Designing a minibinder against an HD family hydrolase

An isoleucine on one of the target's loops sits at the heart of this site, with the first helix of the starting binder resting against it. The target is an HD family hydrolase, and the site runs from that loop onto neighbouring helices, mixing nonpolar side chains with glutamines and charged residues. The binder is a helical protein of 65 residues. All structures and binding outcomes here are computed, with no affinity measurements behind them.

Target sequence: MPYIQTLSGKHINYIDIQHDDIVIEDIATALSHICRFAGHLPEFYSVAQHSVLVSQLVPAEFALEALLHDAPEAYCQDIPAPLKRLLPDYQRVEAYVDSVIRAKFGLPAHQHPTVKYADLVMLGTERRDLEIDDGTVWPVLEGIPPTDMFTIIPLRPGQAYGLFMARFNELMEIRKCA

Starting binder: GEITEYRRELLELMEEKFGDNPELFYMAFRLISRASNIEKLRALREAVENAKDEEELREAFRALR

In silico complex, binder last:
Amino acid sequence: MPYIQTLSGKHINYIDIQHDDIVIEDIATALSHICRFAGHLPEFYSVAQHSVLVSQLVPAEFALEALLHDAPEAYCQDIPAPLKRLLPDYQRVEAYVDSVIRAKFGLPAHQHPTVKYADLVMLGTERRDLEIDDGTVWPVLEGIPPTDMFTIIPLRPGQAYGLFMARFNELMEIRKCA
Amino acid sequence: GEITEYRRELLELMEEKFGDNPELFYMAFRLISRASNIEKLRALREAVENAKDEEELREAFRALR
Repeated sequence: MPYIQTLSGKHINYIDIQHDDIVIEDIATALSHICRFAGHLPEFYSVAQHSVLVSQLVPAEFALEALLHDAPEAYCQDIPAPLKRLLPDYQRVEAYVDSVIRAKFGLPAHQHPTVKYADLVMLGTERRDLEIDDGTVWPVLEGIPPTDMFTIIPLRPGQAYGLFMARFNELMEIRKCA
Repeated sequence: GEITEYRRELLELMEEKFGDNPELFYMAFRLISRASNIEKLRALREAVENAKDEEELREAFRALR
């Protein structure tokens, strides 16, 4: 009753998650299957791809945190902020899941402001590149320009999975050599 | 637009030819998405088309960085 089964066969109990229940391949798989913007896009664009791109907008020391900043969504889904605000029990569970993931991968308990800023830059870049800009002002993006570093090319789930895993492995190698 | 569609086609070619290698796909993806002009994209396409194996492609990509 109180658990879900992941693709790797782990049982996730949302009130008592074990360290070994968190497997990066499960996160990458789930995030690659979740469409951003609750699916309100002309074509599929995954949380996995979003996560990789955000990791490219921060200094190397924050890149793993940036890659994993939406990892709780692998277990909790991507709930729009207005809806999430109405769901305090969900917010508590999501925060717990986030804390377990952060501990698993040696990340700080609190999100660094640099990661938050990069996420907003990416939101603006997604608005520019994913055909969802209707000319209305988004106050959250005021003063935050999109990046010129790249143009977003939406990927299929399998491509996004591979991209996520390749980035994760790259960043884990960097940590070994630091 | 037209450059965006060229990038999509190039990623499809990359996956068709070398799709079992996520690390190589990631290298290609970064280069293709960051290419700001058609000359760079044509050079990348030539590298993908001409490479006989993954090692030749990696060398070509390093030269095009």

In the starting model, the binder's first helix sets Arg7 and Leu11 against that isoleucine, Ile153, and forms salt bridges to the target's Glu43 and Arg156. The second helix lays Phe25, Tyr26 and Phe29 across a patch that includes the target's Leu53, Leu155 and Leu163. Each trial alters the parent sequence, meaning the best design so far, and is compared with it.

Trial 1 changes phenylalanine 25 to methionine. If tested, this variant should come out behind the parent sequence. The binder's Phe25 lies against the target's Leu155 and Gln159, whereas methionine holds no lasting contact. A flexible chain seems a poor substitute for a broad, rigid ring here. The binder's Arg30 also leaves the like-charged target Arg167, but any relief is not enough, and the change is dropped.

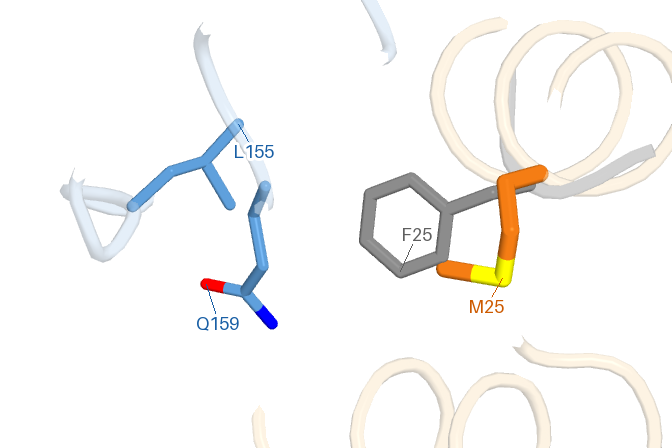
Phenylalanine 25 to methionine beside target Leu155 and Gln159, with the old side chain gray, the new one orange and the target's residues blue. Dashes in these pictures mark polar contacts in a single prediction; the text counts only contacts that most of the models share.

Trial 2 combines leucine 11 to phenylalanine with arginine 30 to methionine. The variant's predicted affinity stays level with the parent sequence. Phe11 covers the target's Ile153 as leucine does. Met30 removes the positive charge near the target's Arg167 and settles against its Gln56, which also gains a hydrogen bond from the binder's Arg34. The pair brings no net benefit, though one change could be masking the other. Neither is kept.

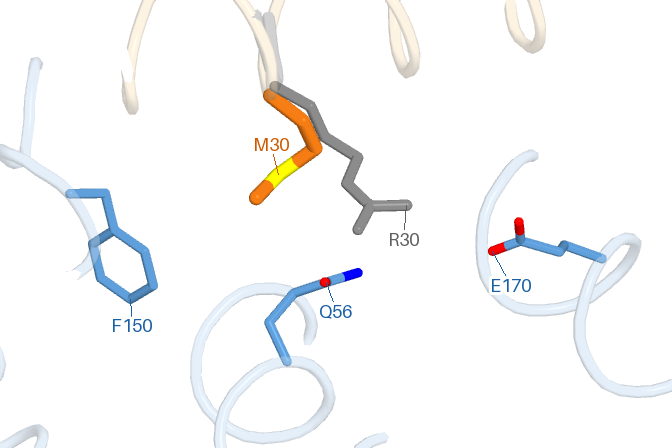
Arginine 30 to methionine, with target Gln56, Phe150 and Glu170.

Trial 3 checks arginine 7 to glutamate in silico, and it looks like a wash. Both side chains rest on the target's Ile153, suggesting that their carbon stems matter more than the charge at the tip. The binder's Phe25 picks up target Leu163, its Ser33 picks up Ile153, and its Arg30 moves away from target Arg167, all without evident profit. Arg7 stays.

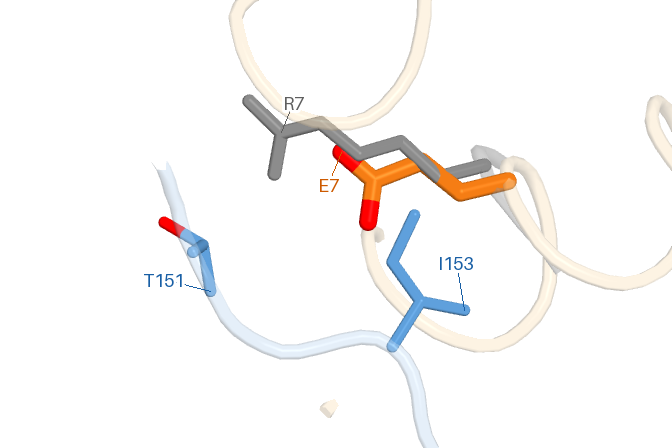
Arginine 7 to glutamate, with target Thr151 and Ile153.

Trial 4 changes proline 22 to isoleucine, and this binder is predicted to stick to the target less well than the parent sequence. Either residue sits on the target's Gly162, so the contacts do not explain the loss. Isoleucine, branched close to the backbone, may fit awkwardly where the binder's second helix begins. The change is discarded.

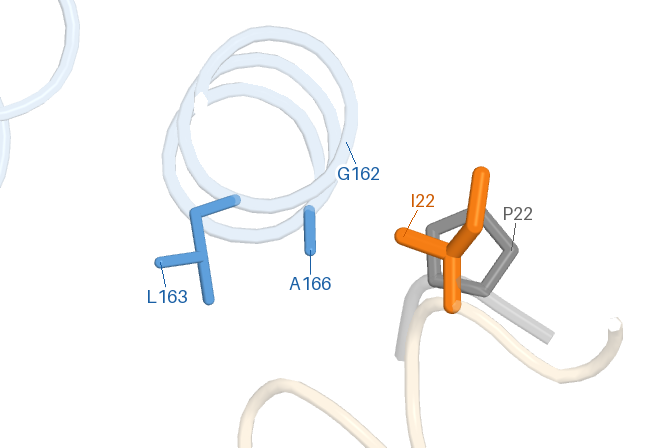
Proline 22 to isoleucine, with target Gly162, Leu163 and Ala166.

Trial 5 changes arginine 34 to leucine, which is expected to finish behind the parent sequence. Arg34, on the second helix, leans on the target's Met149, and leucine only grazes it. The hydrogen bond from binder Tyr26 to target Gln56 disappears, as does the backbone bond between binder Ser33 and target Thr151. The shorter side chain may leave this end of the helix poorly seated. Arg34 stays.

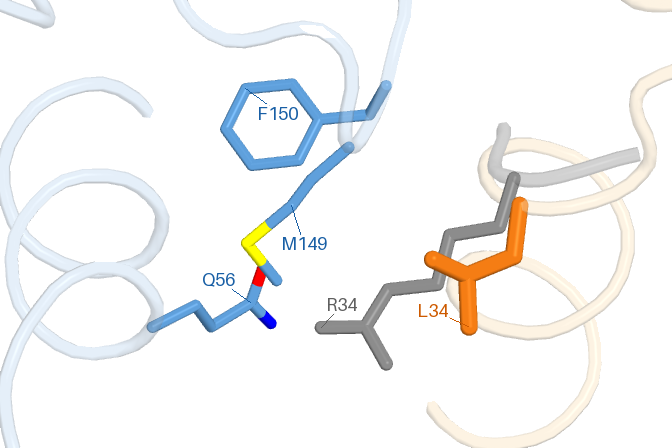
Arginine 34 to leucine, with target Gln56, Met149 and Phe150.

Trial 6 changes arginine 7 to phenylalanine. The computed affinity sinks far below that of the parent sequence. Arginine lies against the target's Ile153, but the variant yields no reliable bound arrangement, so its contacts cannot be read. Since glutamate is tolerated here, ring bulk or the loss of a polar tip is a likelier cause than the missing positive charge. The change is dropped.

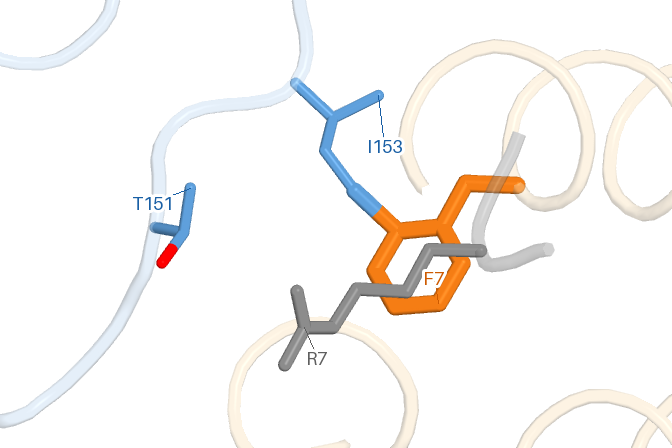
Arginine 7 to phenylalanine, with target Thr151 and Ile153.

Trial 7 models arginine 34 to asparagine, and it looks like a downgrade. Asparagine merely brushes the target's Met149 and Phe150, giving up arginine's firmer contact with Met149. A polar and a nonpolar replacement have now both fallen short, which points to reach as the useful property. Arg34 again stays.

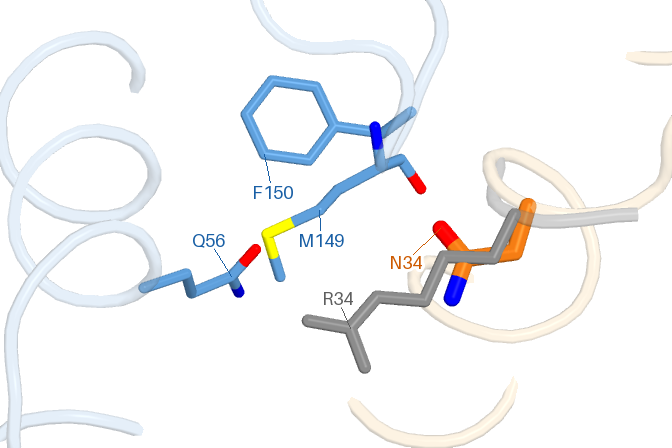
Arginine 34 to asparagine, with target Gln56, Met149 and Phe150.

Trial 8 changes phenylalanine 29 to tyrosine, and this binder is predicted to hold the target better than the parent sequence. Phe29, in the middle of the second helix, touches the target's Leu53, Leu155 and Leu163. Tyrosine keeps Leu155 and Leu163, trades Leu53 for Ile153, and hydrogen-bonds to the target's Gln49 and the backbone of Ile153. The hydroxyl probably pays its way by finding polar partners at the edge of an oily patch. The binder's Phe25 also gains target Leu163, and its Arg34 bonds to target Gln56. Tyr29 enters the parent sequence.

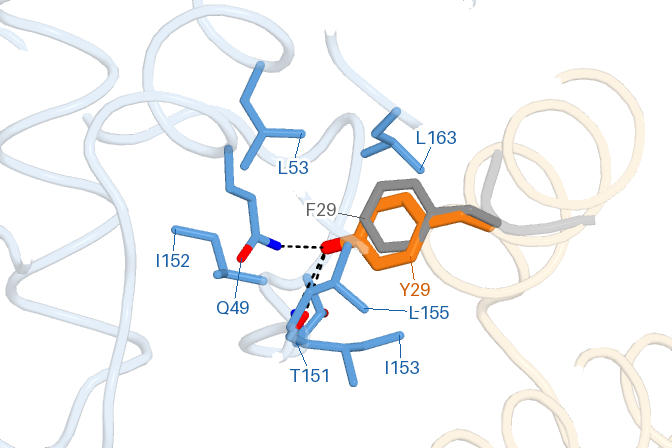
Phenylalanine 29 to tyrosine, with target Gln49, Leu53, Thr151, Ile152, Ile153, Leu155 and Leu163.

Trial 9 changes proline 22 to histidine. If tested, it should come out ahead of the parent sequence. Histidine retains proline's contact with the target's Gly162 and extends to Tyr161. Glycine leaves the helix surface exposed, and a flat ring may lie along it in a way that branched isoleucine cannot. His22 is carried forward.

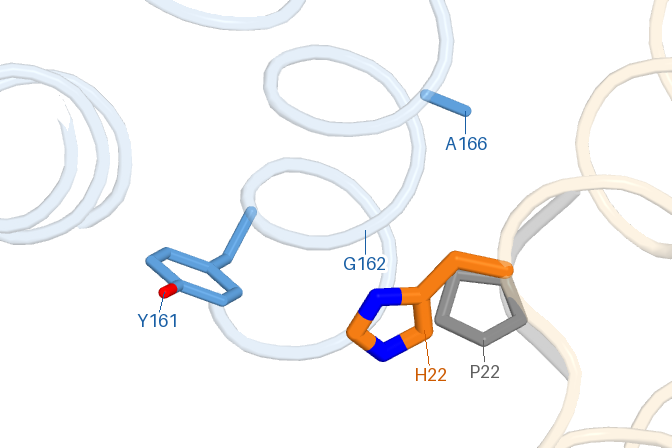
Proline 22 to histidine, with target Tyr161, Gly162 and Ala166.

Trial 10 changes glutamate 15 to serine, and affinity probably stays level with the parent sequence in the model. Glu15, on the first helix, forms a salt bridge with the target's Arg156 and both rests on and hydrogen-bonds to its Gln159. Serine keeps only the hydrogen bond. The bridge appears dispensable, perhaps because the binder's Glu12 also pairs with Arg156. The parent sequence is unchanged.

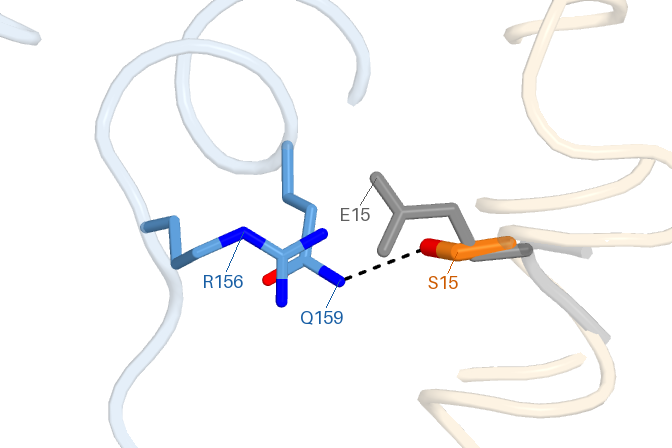
Glutamate 15 to serine, with target Arg156 and Gln159.

Trial 11 checks isoleucine 32 to leucine by computation, and it looks like an even trade. Leucine on the second helix makes full contact with the target's Ile153, which Ile32 only skims. However, the binder's Leu11 shifts from Ile153 to target Leu155, and its Arg34 loses the bond to target Gln56. Contact seems to be redistributed rather than added, and Ile32 stays.

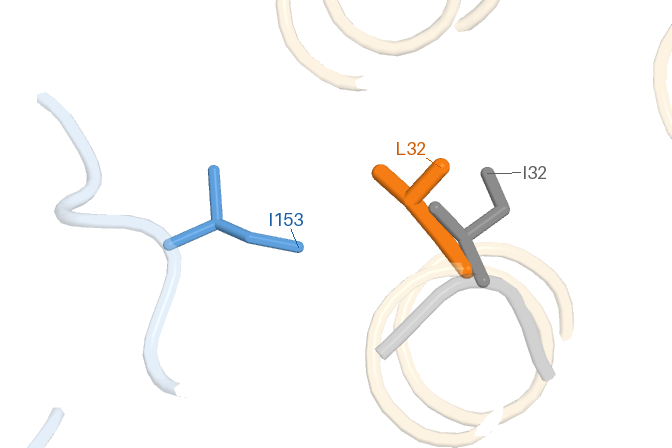
Isoleucine 32 to leucine, with target Ile153.

Trial 12 changes serine 36 to aspartate, and this binder is expected to stick about as well as the parent sequence. The position lies in a binder loop where neither residue steadily touches the target, so the new charge has no evident partner there. It is not kept.

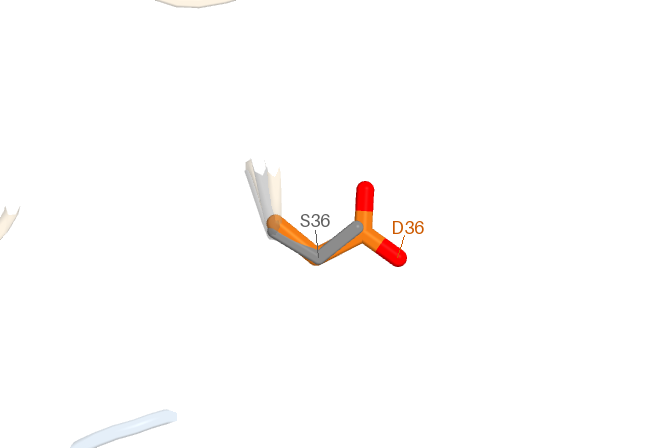
Serine 36 to aspartate, with no target residue near enough to draw.

Trial 13 changes glutamate 2 to arginine, which is predicted to come out level with the parent sequence. Neither side chain engages the target from the start of the first helix, which probably explains why reversing the charge matters so little. Glu2 stays.

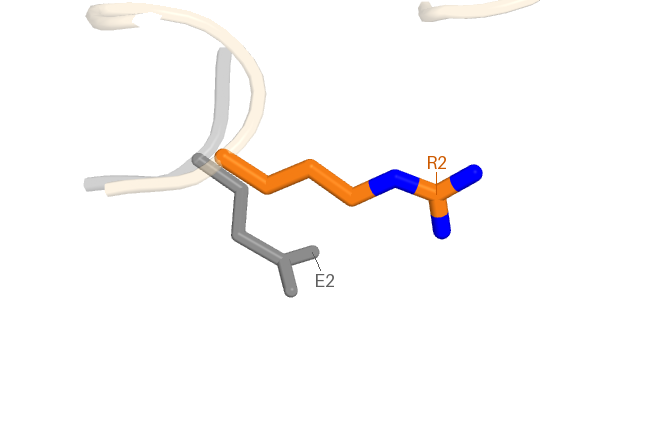
Glutamate 2 to arginine, with no target residue near enough to draw.

Trial 14 changes phenylalanine 25 to isoleucine. The modelled affinity falls far below the parent sequence's. Phe25 now spans the target's Leu155, Gln159 and Leu163, while isoleucine makes only faint contact with Leu163. The salt bridge from binder Glu12 to target Arg156 also goes, and a new contact between binder Tyr29 and target Leu53 does not compensate. As with methionine, being nonpolar seems insufficient without the ring's breadth. Phe25 stays.

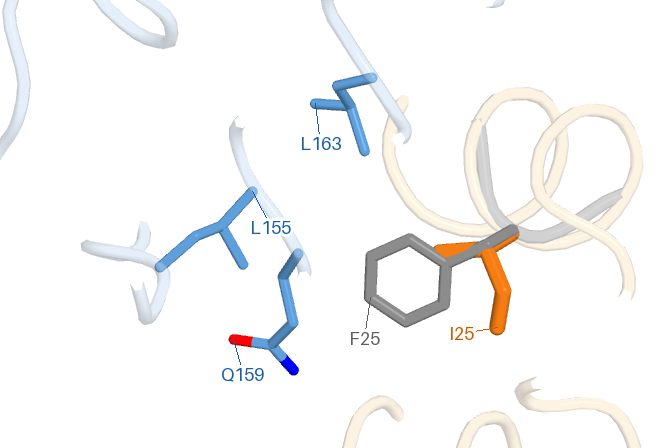
Phenylalanine 25 to isoleucine, with target Leu155, Gln159 and Leu163.

Trial 15 models leucine 11 to valine together with glutamate 15 to serine, and the pair looks like an upgrade. Valine keeps leucine's contact with the target's Ile153. Serine gives up the bridge to target Arg156 but both touches and hydrogen-bonds to target Gln159, which gains a bond from the binder's Glu12. Smaller side chains may let the first helix settle more comfortably. Ser15 alone is neutral and Val11 is never tried alone, so the gain could come from valine or from the combination. Both join the parent sequence.

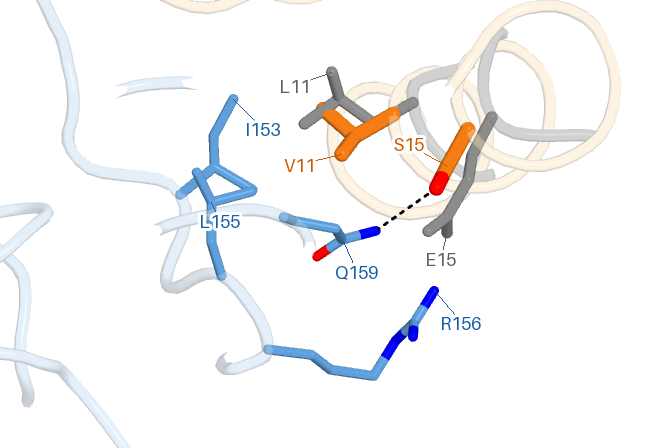
Leucine 11 to valine and glutamate 15 to serine, with target Ile153, Leu155, Arg156 and Gln159.

Trial 16 changes leucine 44 to isoleucine, and this binder is predicted to grip the target about as well as the parent sequence. The position is on the third helix, with no lasting target contact before or after. A hydrogen bond appears between binder Tyr26 and target Glu170 without shifting the outcome. Leu44 stays.

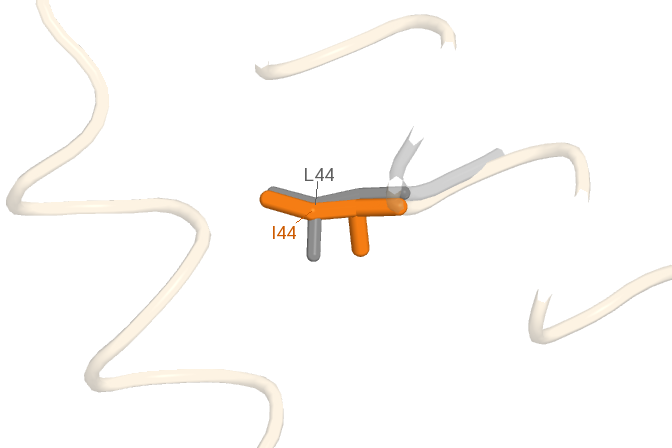
Leucine 44 to isoleucine, with no target residue near enough to draw.

Trial 17 combines arginine 8 to lysine with methionine 27 to leucine. If tested, the variant should finish level with the parent sequence. Lysine preserves the first helix's salt bridge to the target's Glu43, suggesting that either positive side chain serves. Position 27, on the second helix, does not steadily meet the target with either residue. Neither change is kept.

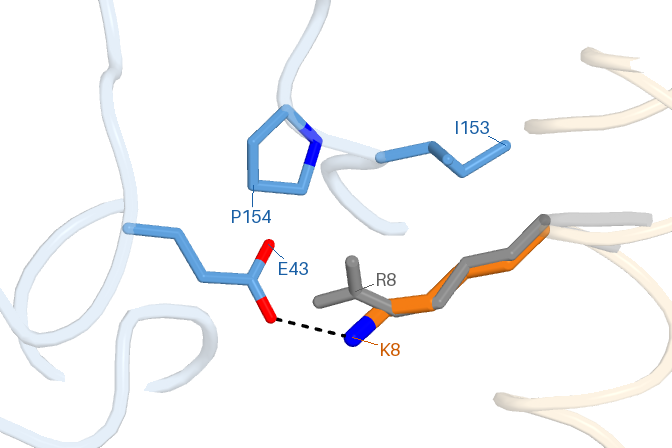
Arginine 8 to lysine, with target Glu43, Ile153 and Pro154.

The best design overall is the one from trial 15, carrying Val11, Ser15, His22 and Tyr29. It is predicted to bind far better than the starting binder, and its modelled interface is confident.

Final binder: GEITEYRRELVELMSEKFGDNHELFYMAYRLISRASNIEKLRALREAVENAKDEEELREAFRALR

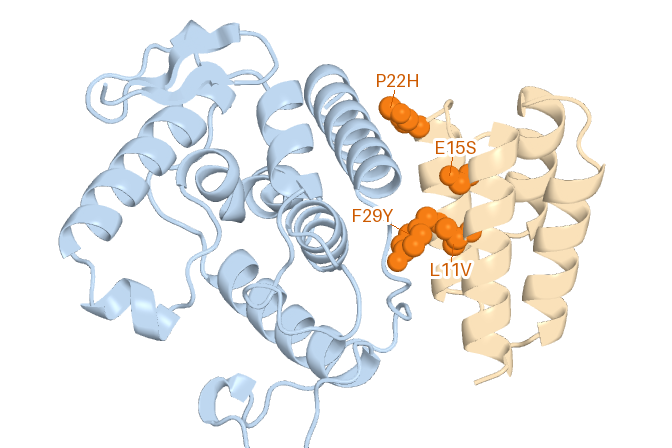
The whole final complex, with the target pale blue, the binder pale orange and the side chains that differ from the start as orange spheres.

For this target, the predictions favor a row of rings on the binder's second helix. Phenylalanine at 25 covers the target's Leu155, Gln159 and Leu163, and tyrosine at 29 adds hydrogen bonds to Gln49 and the Ile153 backbone. Histidine at 22 lies over target Tyr161 and Gly162. Tyr26, never varied, rests on target Leu163, Ala166 and Arg167 and bonds to Gln56. Further along, Ser33 pairs with the backbone of target Thr151, and the long arginine at 34 reaches target Met149, Phe150 and Gln56.

On the binder's first helix, the predictions favor a flexible, polar-tipped side chain at 7 and the compact pairing of Val11 and Ser15, facing the target's Ile153 and Gln159. A positive residue at 8 and glutamate at 12 maintain salt bridges to target Glu43 and Arg156. The choices predicted to weaken binding are methionine or isoleucine at 25, phenylalanine at 7, isoleucine at 22 and shorter side chains at 34. The changes tried away from the interface offer no predicted gain.